# Fitting a minibinder to a DUF1987 domain

An aspartate sits partway along a helix, with a tyrosine beside it and a glutamate about a turn away on either side. That is our landmark on today's target, a DUF1987 domain-containing protein from Bacteroidota.

Here is the target: MDVLSIKGTSQYPEVLLNKKKGSLEFSGNSLPEDAKGFFEPIIDWINDYIQSPCEQTTISFRMIYYNTPSSKIIFQLLKKFEGIQKNEQSKVLVHWYYADDDIDMREAGGDYSENVKIPFKLIAYKE

And here is our starting minibinder, 88 residues long: GKSIEEIVEEYKRRMGLTKREAEIFRRALEKYGKENERIASGFMRLLKLIDYEDFSDEEILKAFKKFKEKSEREGPVKNLKIFKSFFQ

The predicted pose of the binder on its target:
């Protein structure tokens, strides 16, 4: 079983990636000083996963806060999954969670949804 | 209410704006009024998703004017193909 698990901090997201479940979960804050270096093992995991993906893939974002480099990497990751959905290798669904009073996070999910051909569920939660 | 500086510092923190992005946001509010903070934040969200390094701040602010006008006329702009058209 190939599971990548990263414990979250005030500056780095919690990450749980599970190949056998076809599940990717990102939560918390993403303010890495070196975004490329932090996300490199995550991108490597994803590149391996998309070679033989599960029939269904669920990507969950429960982000509180993230910087511009993280915004771009999230988009790049979504474009990879758009590829496997377009090629019919996997049915991809994004769960985008946002605090019900966080209009910026809700709108960010809408922006991503408008710009990738992947179904999104935008899911409000109470703090 | 809040000064433009207070708004910019709040959005810099909330949205993780880089130094350059915060300056663009500030200039947009200074030129067009602080009541545009939500339109300007929408612009910044989309700007973060493109490679804007080769555009000058003046070019980006001209694109903001077009974005604002279209948003006011037709509702929120979210499509990156349309967004990129504001940069020609």
């Amino acid at each position: 079983m190939d599971v990548l698990s990263i414990k979250g901090t005030s500056q780095y997201p919690e990450v749980l990636l599970n190949k056998k479940k076809g599940s990717l979960e990102f939560s918390g804050n993403s303010l890495p000083e070196d975004a490329k270096g932090f996300f490199e093992p995550i991108i490597d995991w994803i590149n391996d996963y998309i070679q033989s993906p599960c029939e269904q893939t669920t990507i969950s974002f429960r982000m509180i806060y993230y910087n511009t480099p993280s915004s771009k990497i999230i988009f790049q990751l979504l474009k990879k999954f758009e590829g496997i959905q377009k090629n019919e290798q996997s049915k991809v669904l994004v769960h985008w969670y946002y605090a019900d009073d966080d209009i910026d996070m809700r709108e960010a999910g809408g922006d991503y949804s408008e710009n990738v051909k992947i179904p999104f569920k935008l899911i409000a939660y109470k703090e | 209410g809040k000064s433009i500086e207070e708004i910019v510092e709040e959005y810099k923190r909330r949205m993780g704006l880089t130094k350059r992005e915060a300056e663009i946001f500030r200039r947009a509010l200074e030129k067009y009024g602080k009541e545009n903070e939500r339109i300007a934040s929408g612009f910044m969200r989309l700007l973060k998703l493109i490679d804007y390094e080769d555009f000058s701040d003046e070019e980006i602010l001209k694109a903001f004017k077009k974005f604002k006008e279209k948003s006011e006329r037709e509702g929120p702009v979210k499509n990156l193909k349309i967004f990129k058209s504001f940069f020609q």

The aspartate is the target's D111, which forms an acidic stripe with D104, E107 and E114. A second helix contributes T68, S71, K72 and F75, just after a loop carrying Y65, Y66 and N67.

Every structure and binding effect here is computed, so however believable, none is a measurement. Each round makes swaps in the binder, starting from the best design so far, which we call the template.

## The first helix and the rim of the site

We begin with M15F. M15, in the binder's first helix, only grazes the target's Y65, Y66 and D104. The binder's predicted hold is essentially unchanged. The ring lies against Y66, D104 and M105, and the binder's R14 and R38 gain salt bridges to the target's D102 and D104. Why this brings no benefit is unclear, and we keep the template.

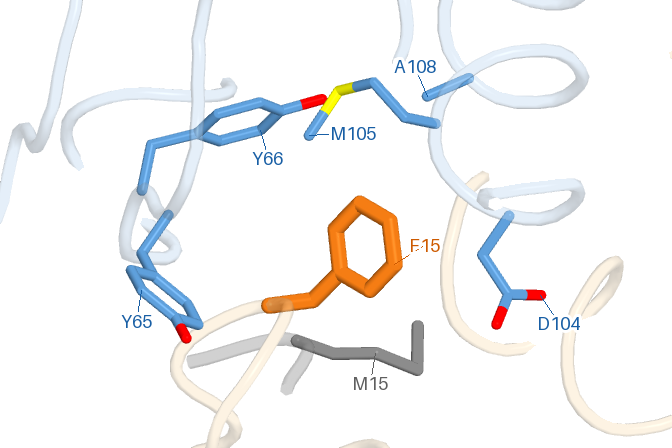
M15F near the target's Y66, D104 and M105, with the old side chain gray, the new one orange and target residues blue. Dashes in these pictures mark polar contacts in a single prediction; the text goes by what most predictions agree on, which may be fewer bonds.

Next comes R13I/L80K. R13, in the first helix, brushes the target's Y65. L80, in the fifth, rests on the target's F75 and N115, with a backbone hydrogen bond to N115. Predicted binding is far lower, and both swaps are dropped. No reliable pose emerges. A charge against an aromatic ring is a plausible problem, but we cannot separate the two swaps.

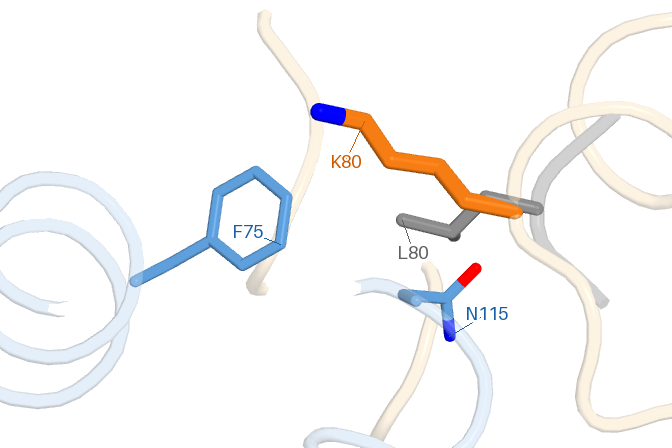
L80K beside the target's F75 and N115.

## The acidic stripe

Now take L17F/R45Y/K78P. L17 is a loop residue with no lasting target contact. R45, in the third helix, lies on the target's E107 and A108 and forms salt bridges with E107 and D111. K78, in a loop, pairs with D111, leans on E114 and hydrogen-bonds to N115 and the backbone of E107. Modelled binding is far worse than the template's, so we discard the variant. It cannot be placed with confidence, perhaps because two positive charges leave the stripe and proline constrains the loop.

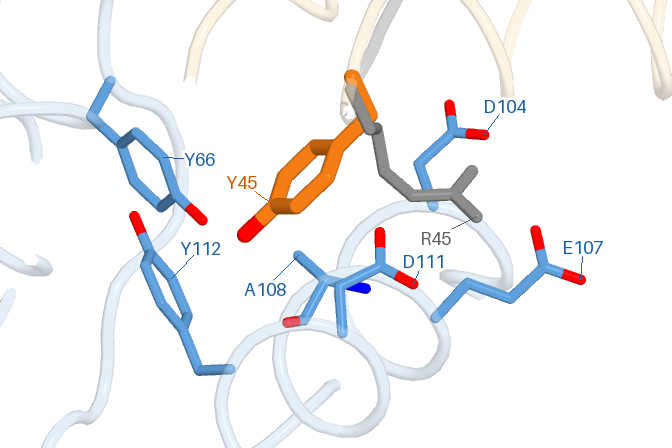
R45Y laid onto the earlier design's pose, near the target's D104, E107, A108 and D111.

Then we have M15L/K48R/K78R. We have met M15 and K78; K48, in the third helix, touches and hydrogen-bonds to the target's T68. The predicted hold tightens greatly, and this becomes the template. L15 settles against D104, while R48 spans T68 and S71, though without the hydrogen bond. R78 keeps the lysine's contacts, adds a salt bridge to E107 and reaches G110. Arginine's broad charged tip can engage several neighbours at once, which may help, but the credit belongs to the three swaps together.

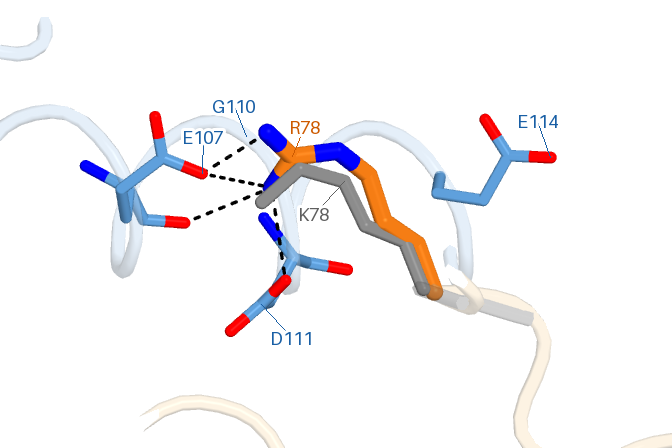
K78R among the target's E107, G110, D111 and E114.

Next door is N79D, at a loop position that skims the target's E114 and N115. Computed binding is steady, and the template stays. The aspartate puts a negative charge near E114, yet this peripheral position seems to tolerate it.

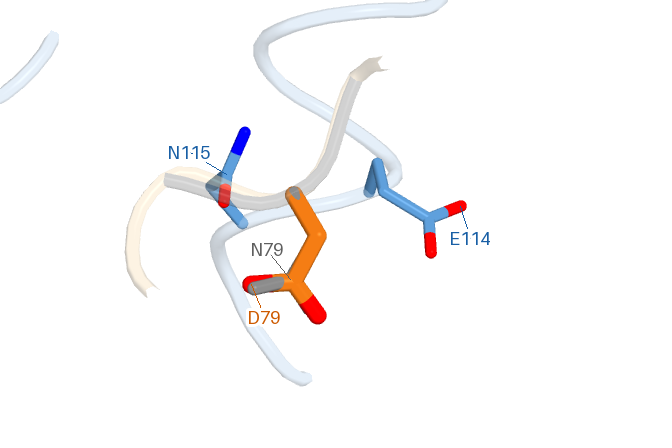
N79D near the target's E114 and N115.

R38L changes a third-helix arginine that, in this template, forms a salt bridge with the target's D104. Binding is predicted to be far worse than the template's, so arginine stays. Leucine makes no lasting contact. Since this swap comes alone, we can infer that a long, positive side chain matters at this end of the stripe.

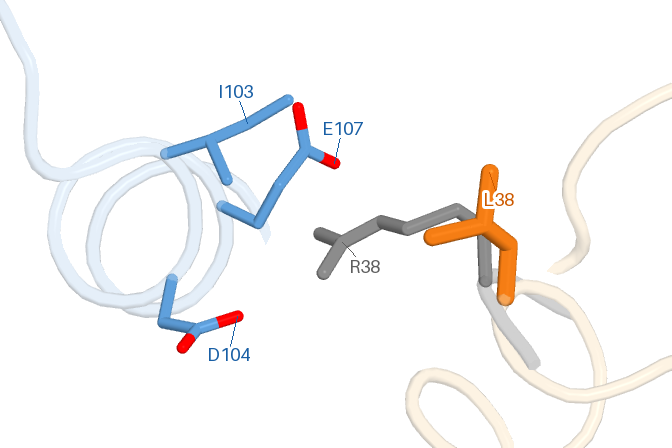
R38L near the target's I103, D104 and E107.

## The tyrosine loop and its neighbours

Consider R13D/L15P/L80K. R13 is at the fringe of the target's Y65, L15 rests against D104, and L80 covers F75 and N115. The modelled hold loosens sharply, and none of these is kept. Again there is no trustworthy pose. Proline may disrupt the first helix, and L80K is a suspect for the second time, although it has not appeared alone.

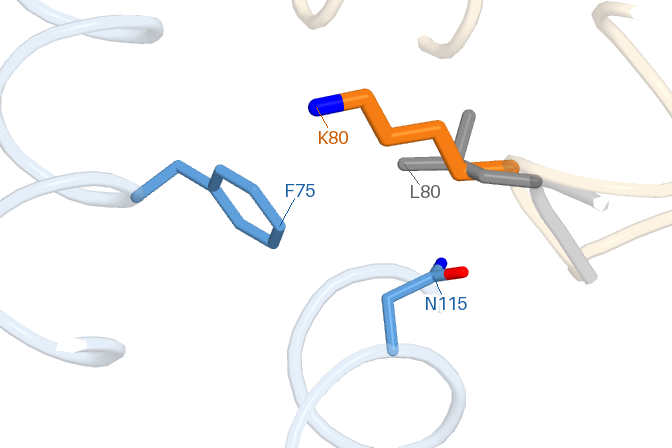
L80K with the target's F75 and N115.

G16A sits in the loop after the first helix, where glycine passes lightly over the target's Y65 through T68. Predicted binding is higher, and we have a new template. The alanine nestles against N67. Elsewhere, the binder's R38 meets I103, S41 hydrogen-bonds to D104, and R48 hydrogen-bonds to T68. The added methyl group probably fills a small gap, and may steady the loop.

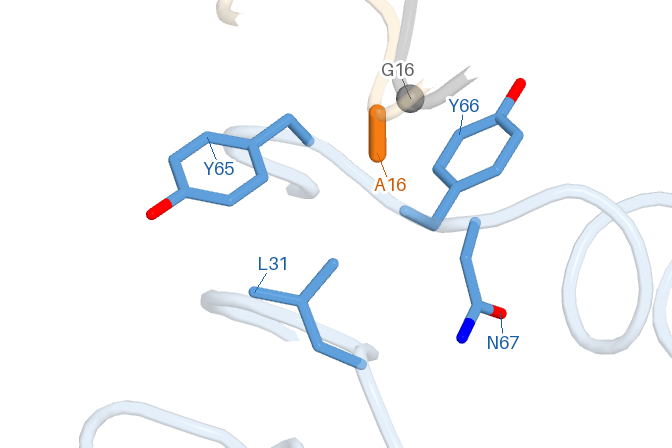
G16A beside the target's L31, Y65, Y66 and N67.

Now look at T18S/S41A. T18, in the same loop, hardly reaches the target's T68, while S41, in the third helix, has that hydrogen bond to D104. Expected binding is better than the template's, so both swaps go forward. S18 has no lasting contact and A41 merely brushes D104. But the binder's R45 trades its salt bridge with E107 for one with D104, and R48 now lies against N67, while E21 sits less closely on T68. Perhaps smaller side chains let the arginines settle, though neither swap is isolated.

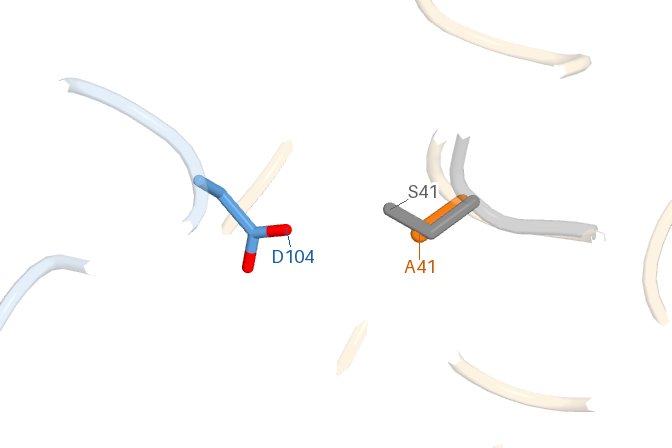
S41A next to the target's D104.

## Both ends of the site

With Y11L/R78S, we change a first-helix tyrosine that skims the target's D104, and the arginine bridging E107 and D111. The predicted hold is about the same, and the template stands. L11 stays marginal. S78 hydrogen-bonds to D111 and retains the contacts with E114 and N115. The binder's R38 and R45 pick up E107 and R14 pairs with D102, which may offset the lost bridges and some lost contacts at D104 and N67. So position 78 can do without a positive charge, at least in this combination.

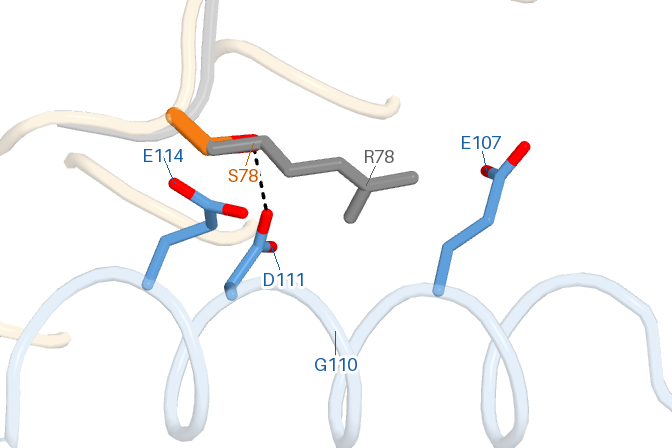
R78S facing the target's E107, G110, D111 and E114.

Moving along, we reach N79S/L80F. N79 is at the edge of the target's E114 and N115, and L80 sits on F75 and N115. Computed binding is lower, and we keep neither. Both new residues touch the same partners as before, so the contacts offer no explanation. The larger ring may fit less well.

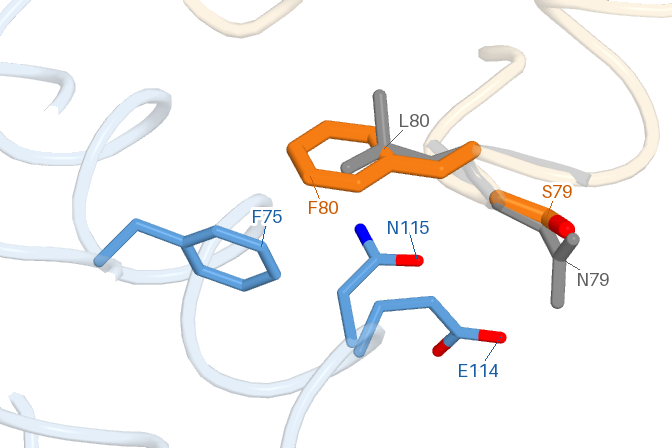
L80F and N79S near the target's F75, E114 and N115.

A16G takes away the methyl group resting on the target's N67. Binding is modelled as worse than the template's, so alanine remains. Glycine makes only glancing contact with Y66, N67 and T68. We have now seen this swap alone in both directions, and both favor alanine.

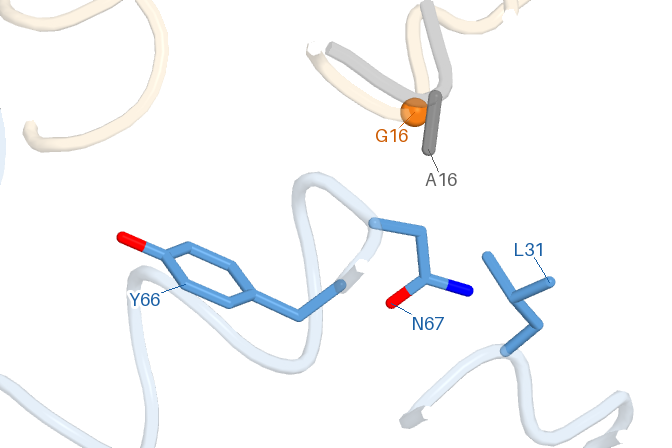
A16G beside the target's L31, Y66 and N67.

I50E lies in the loop after the third helix, where the backbone hydrogen-bonds to the target's K72. The predicted hold is unchanged, as is the template. Glutamate keeps that bond but forms no salt bridge. A contact made by the backbone presumably cares little about the side chain.

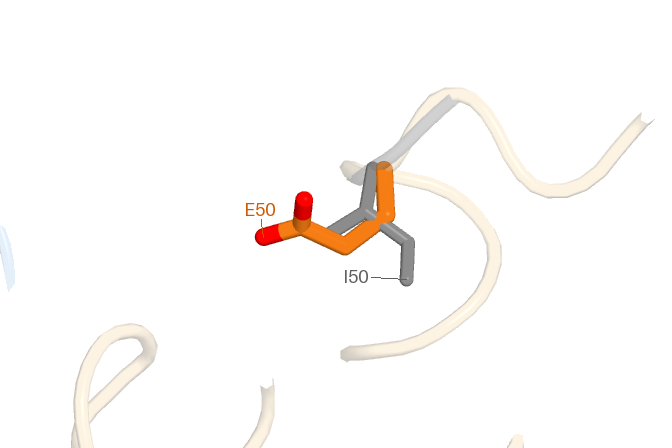
I50E, with no target residue close enough to be drawn.

Next is R38M/R78H. By now R38 only grazes the target's I103, while R78 still bridges E107 and D111. Expected binding is lower, and both arginines stay. M38 lies against I103, and H78 hydrogen-bonds to D111 and touches E114, without salt bridges. Serine was tolerated at 78, so the cost may come from position 38, or from removing two positive charges at once.

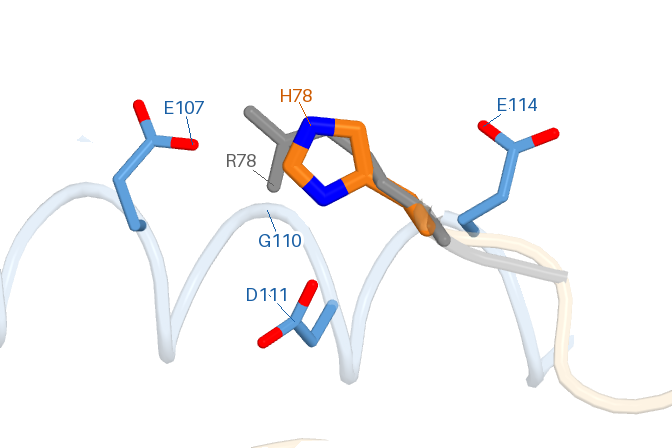
R78H among the target's E107, G110, D111 and E114.

R13K returns us to the first helix, where arginine just reaches the target's Y65. Predicted binding is on par with the template's, which we retain. Lysine keeps the charge and the same faint contact, so the target probably sees little difference.

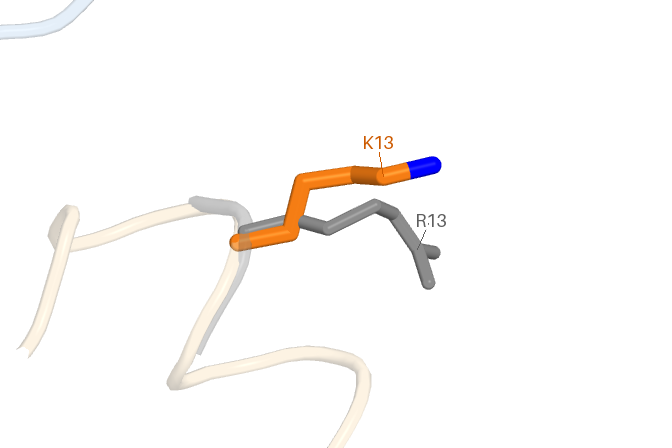
R13K, with no target residue near enough to show.

## Across the two target helices

Here is E21S/Y52S/R78D. E21, in the second helix, hydrogen-bonds to the target's T68, which the loop residue Y52 brushes. R78 sits in the acidic stripe. The computed hold loosens greatly, and we set the variant aside. Neither serine keeps a steady contact, and the binder's A16 and R48 slip off N67. D78 brings a negative charge close to D111 and E114, so repulsion probably adds to the loss of the hydrogen bond.

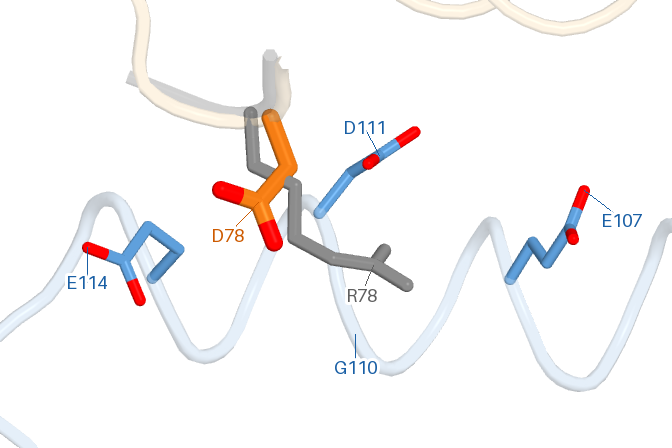
R78D facing the target's E107, G110, D111 and E114.

E21P/R38M/R78E changes the same partner of the target's T68, the arginine skimming I103, and the arginine bridging E107 and D111. Predicted binding is far lower, and the template stays. P21 and M38 have no lasting contacts, and E78 sits near E107, D111 and E114, all of like charge. Repulsion is again plausible, but both rounds with an acid at 78 also remove E21, so the blame cannot be divided.

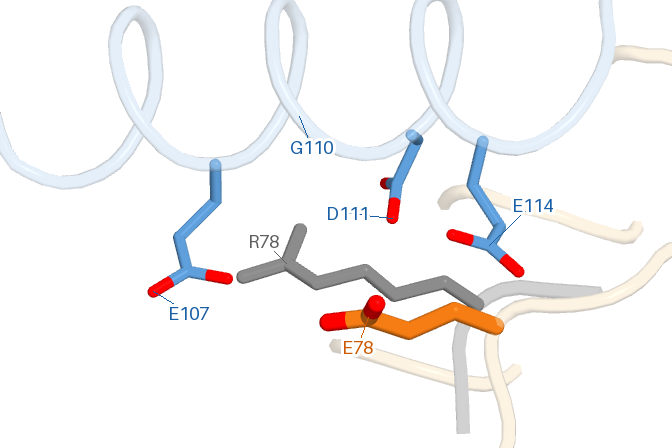
R78E among the target's E107, G110, D111 and E114.

L46K/L49I concerns two leucines in the third helix. L46 lies against the target's D111, and L49 against S71 and Y112. Modelled binding is worse than the template's, so the leucines remain. K46 does gain a salt bridge with D111, but I49 shifts from S71 to F75 while still touching Y112, and the binder's I50 loses its backbone bond to K72. The new charge pair apparently cannot make up for the altered fit.

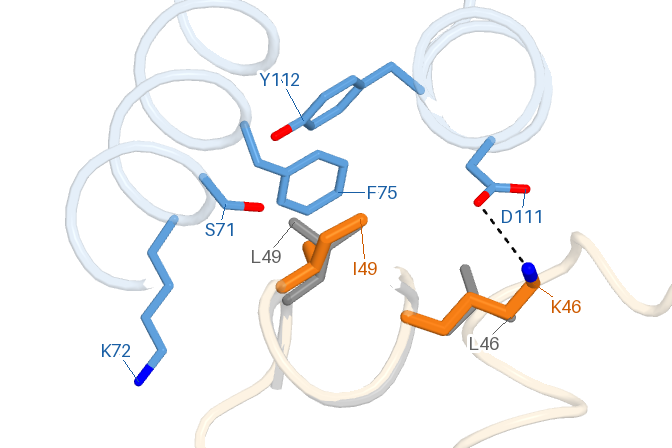
L49I and L46K near the target's S71, K72, F75, D111 and Y112.

Now take E21D/L80I, where E21 hydrogen-bonds to the target's T68 and L80 rests on F75 and N115. The predicted hold loosens, and neither swap is kept. D21 loses the hydrogen bond, probably because it is too short. I80 keeps leucine's partners, though its different branching could also contribute.

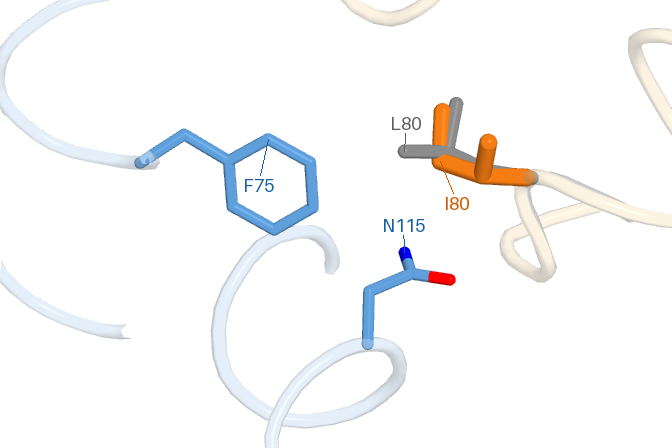
L80I against the target's F75 and N115.

## The whole interface

Our best design carries M15L/G16A/T18S/S41A/K48R/K78R. It has a confidently modelled interface and is predicted to bind far better than the starting design.

Here is its sequence: GKSIEEIVEEYKRRLALSKREAEIFRRALEKYGKENERIAAGFMRLLRLIDYEDFSDEEILKAFKKFKEKSEREGPVRNLKIFKSFFQ

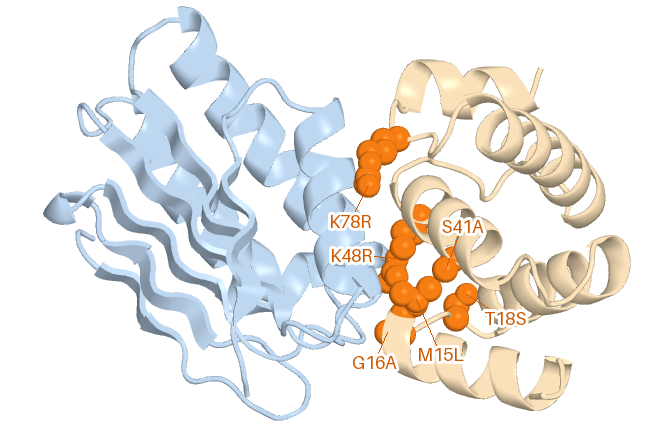
The final complex, with the target pale blue, the binder pale orange and side chains that differ from the start as orange spheres.

So what does this target want? Along its acidic stripe, the predictions favor arginines: the binder's R14 at D104, R45 between D104 and D111, and R78 between E107 and D111, although serine can stand in there. They also favor keeping R38 nearby. On the other side, the binder's R48 hydrogen-bonds to T68, S71 and the backbone of Y66 and N67, E21 reaches T68, and D51 pairs with K72.

For close packing, the predictions favor alanine at binder position 16, against N67, and leucines at 15, 46, 49 and 80, with L49 on Y112 and L80 on F75. Small residues at 18 and 41 do well together, while positions 50 and 79 tolerate an acid.

The clearest things to avoid are leucine at 38 and glycine at 16. From combined swaps, the predictions also argue against an acid at 78, lysine at 80, tyrosine at 45, a shorter side chain at 21, and prolines at the interface.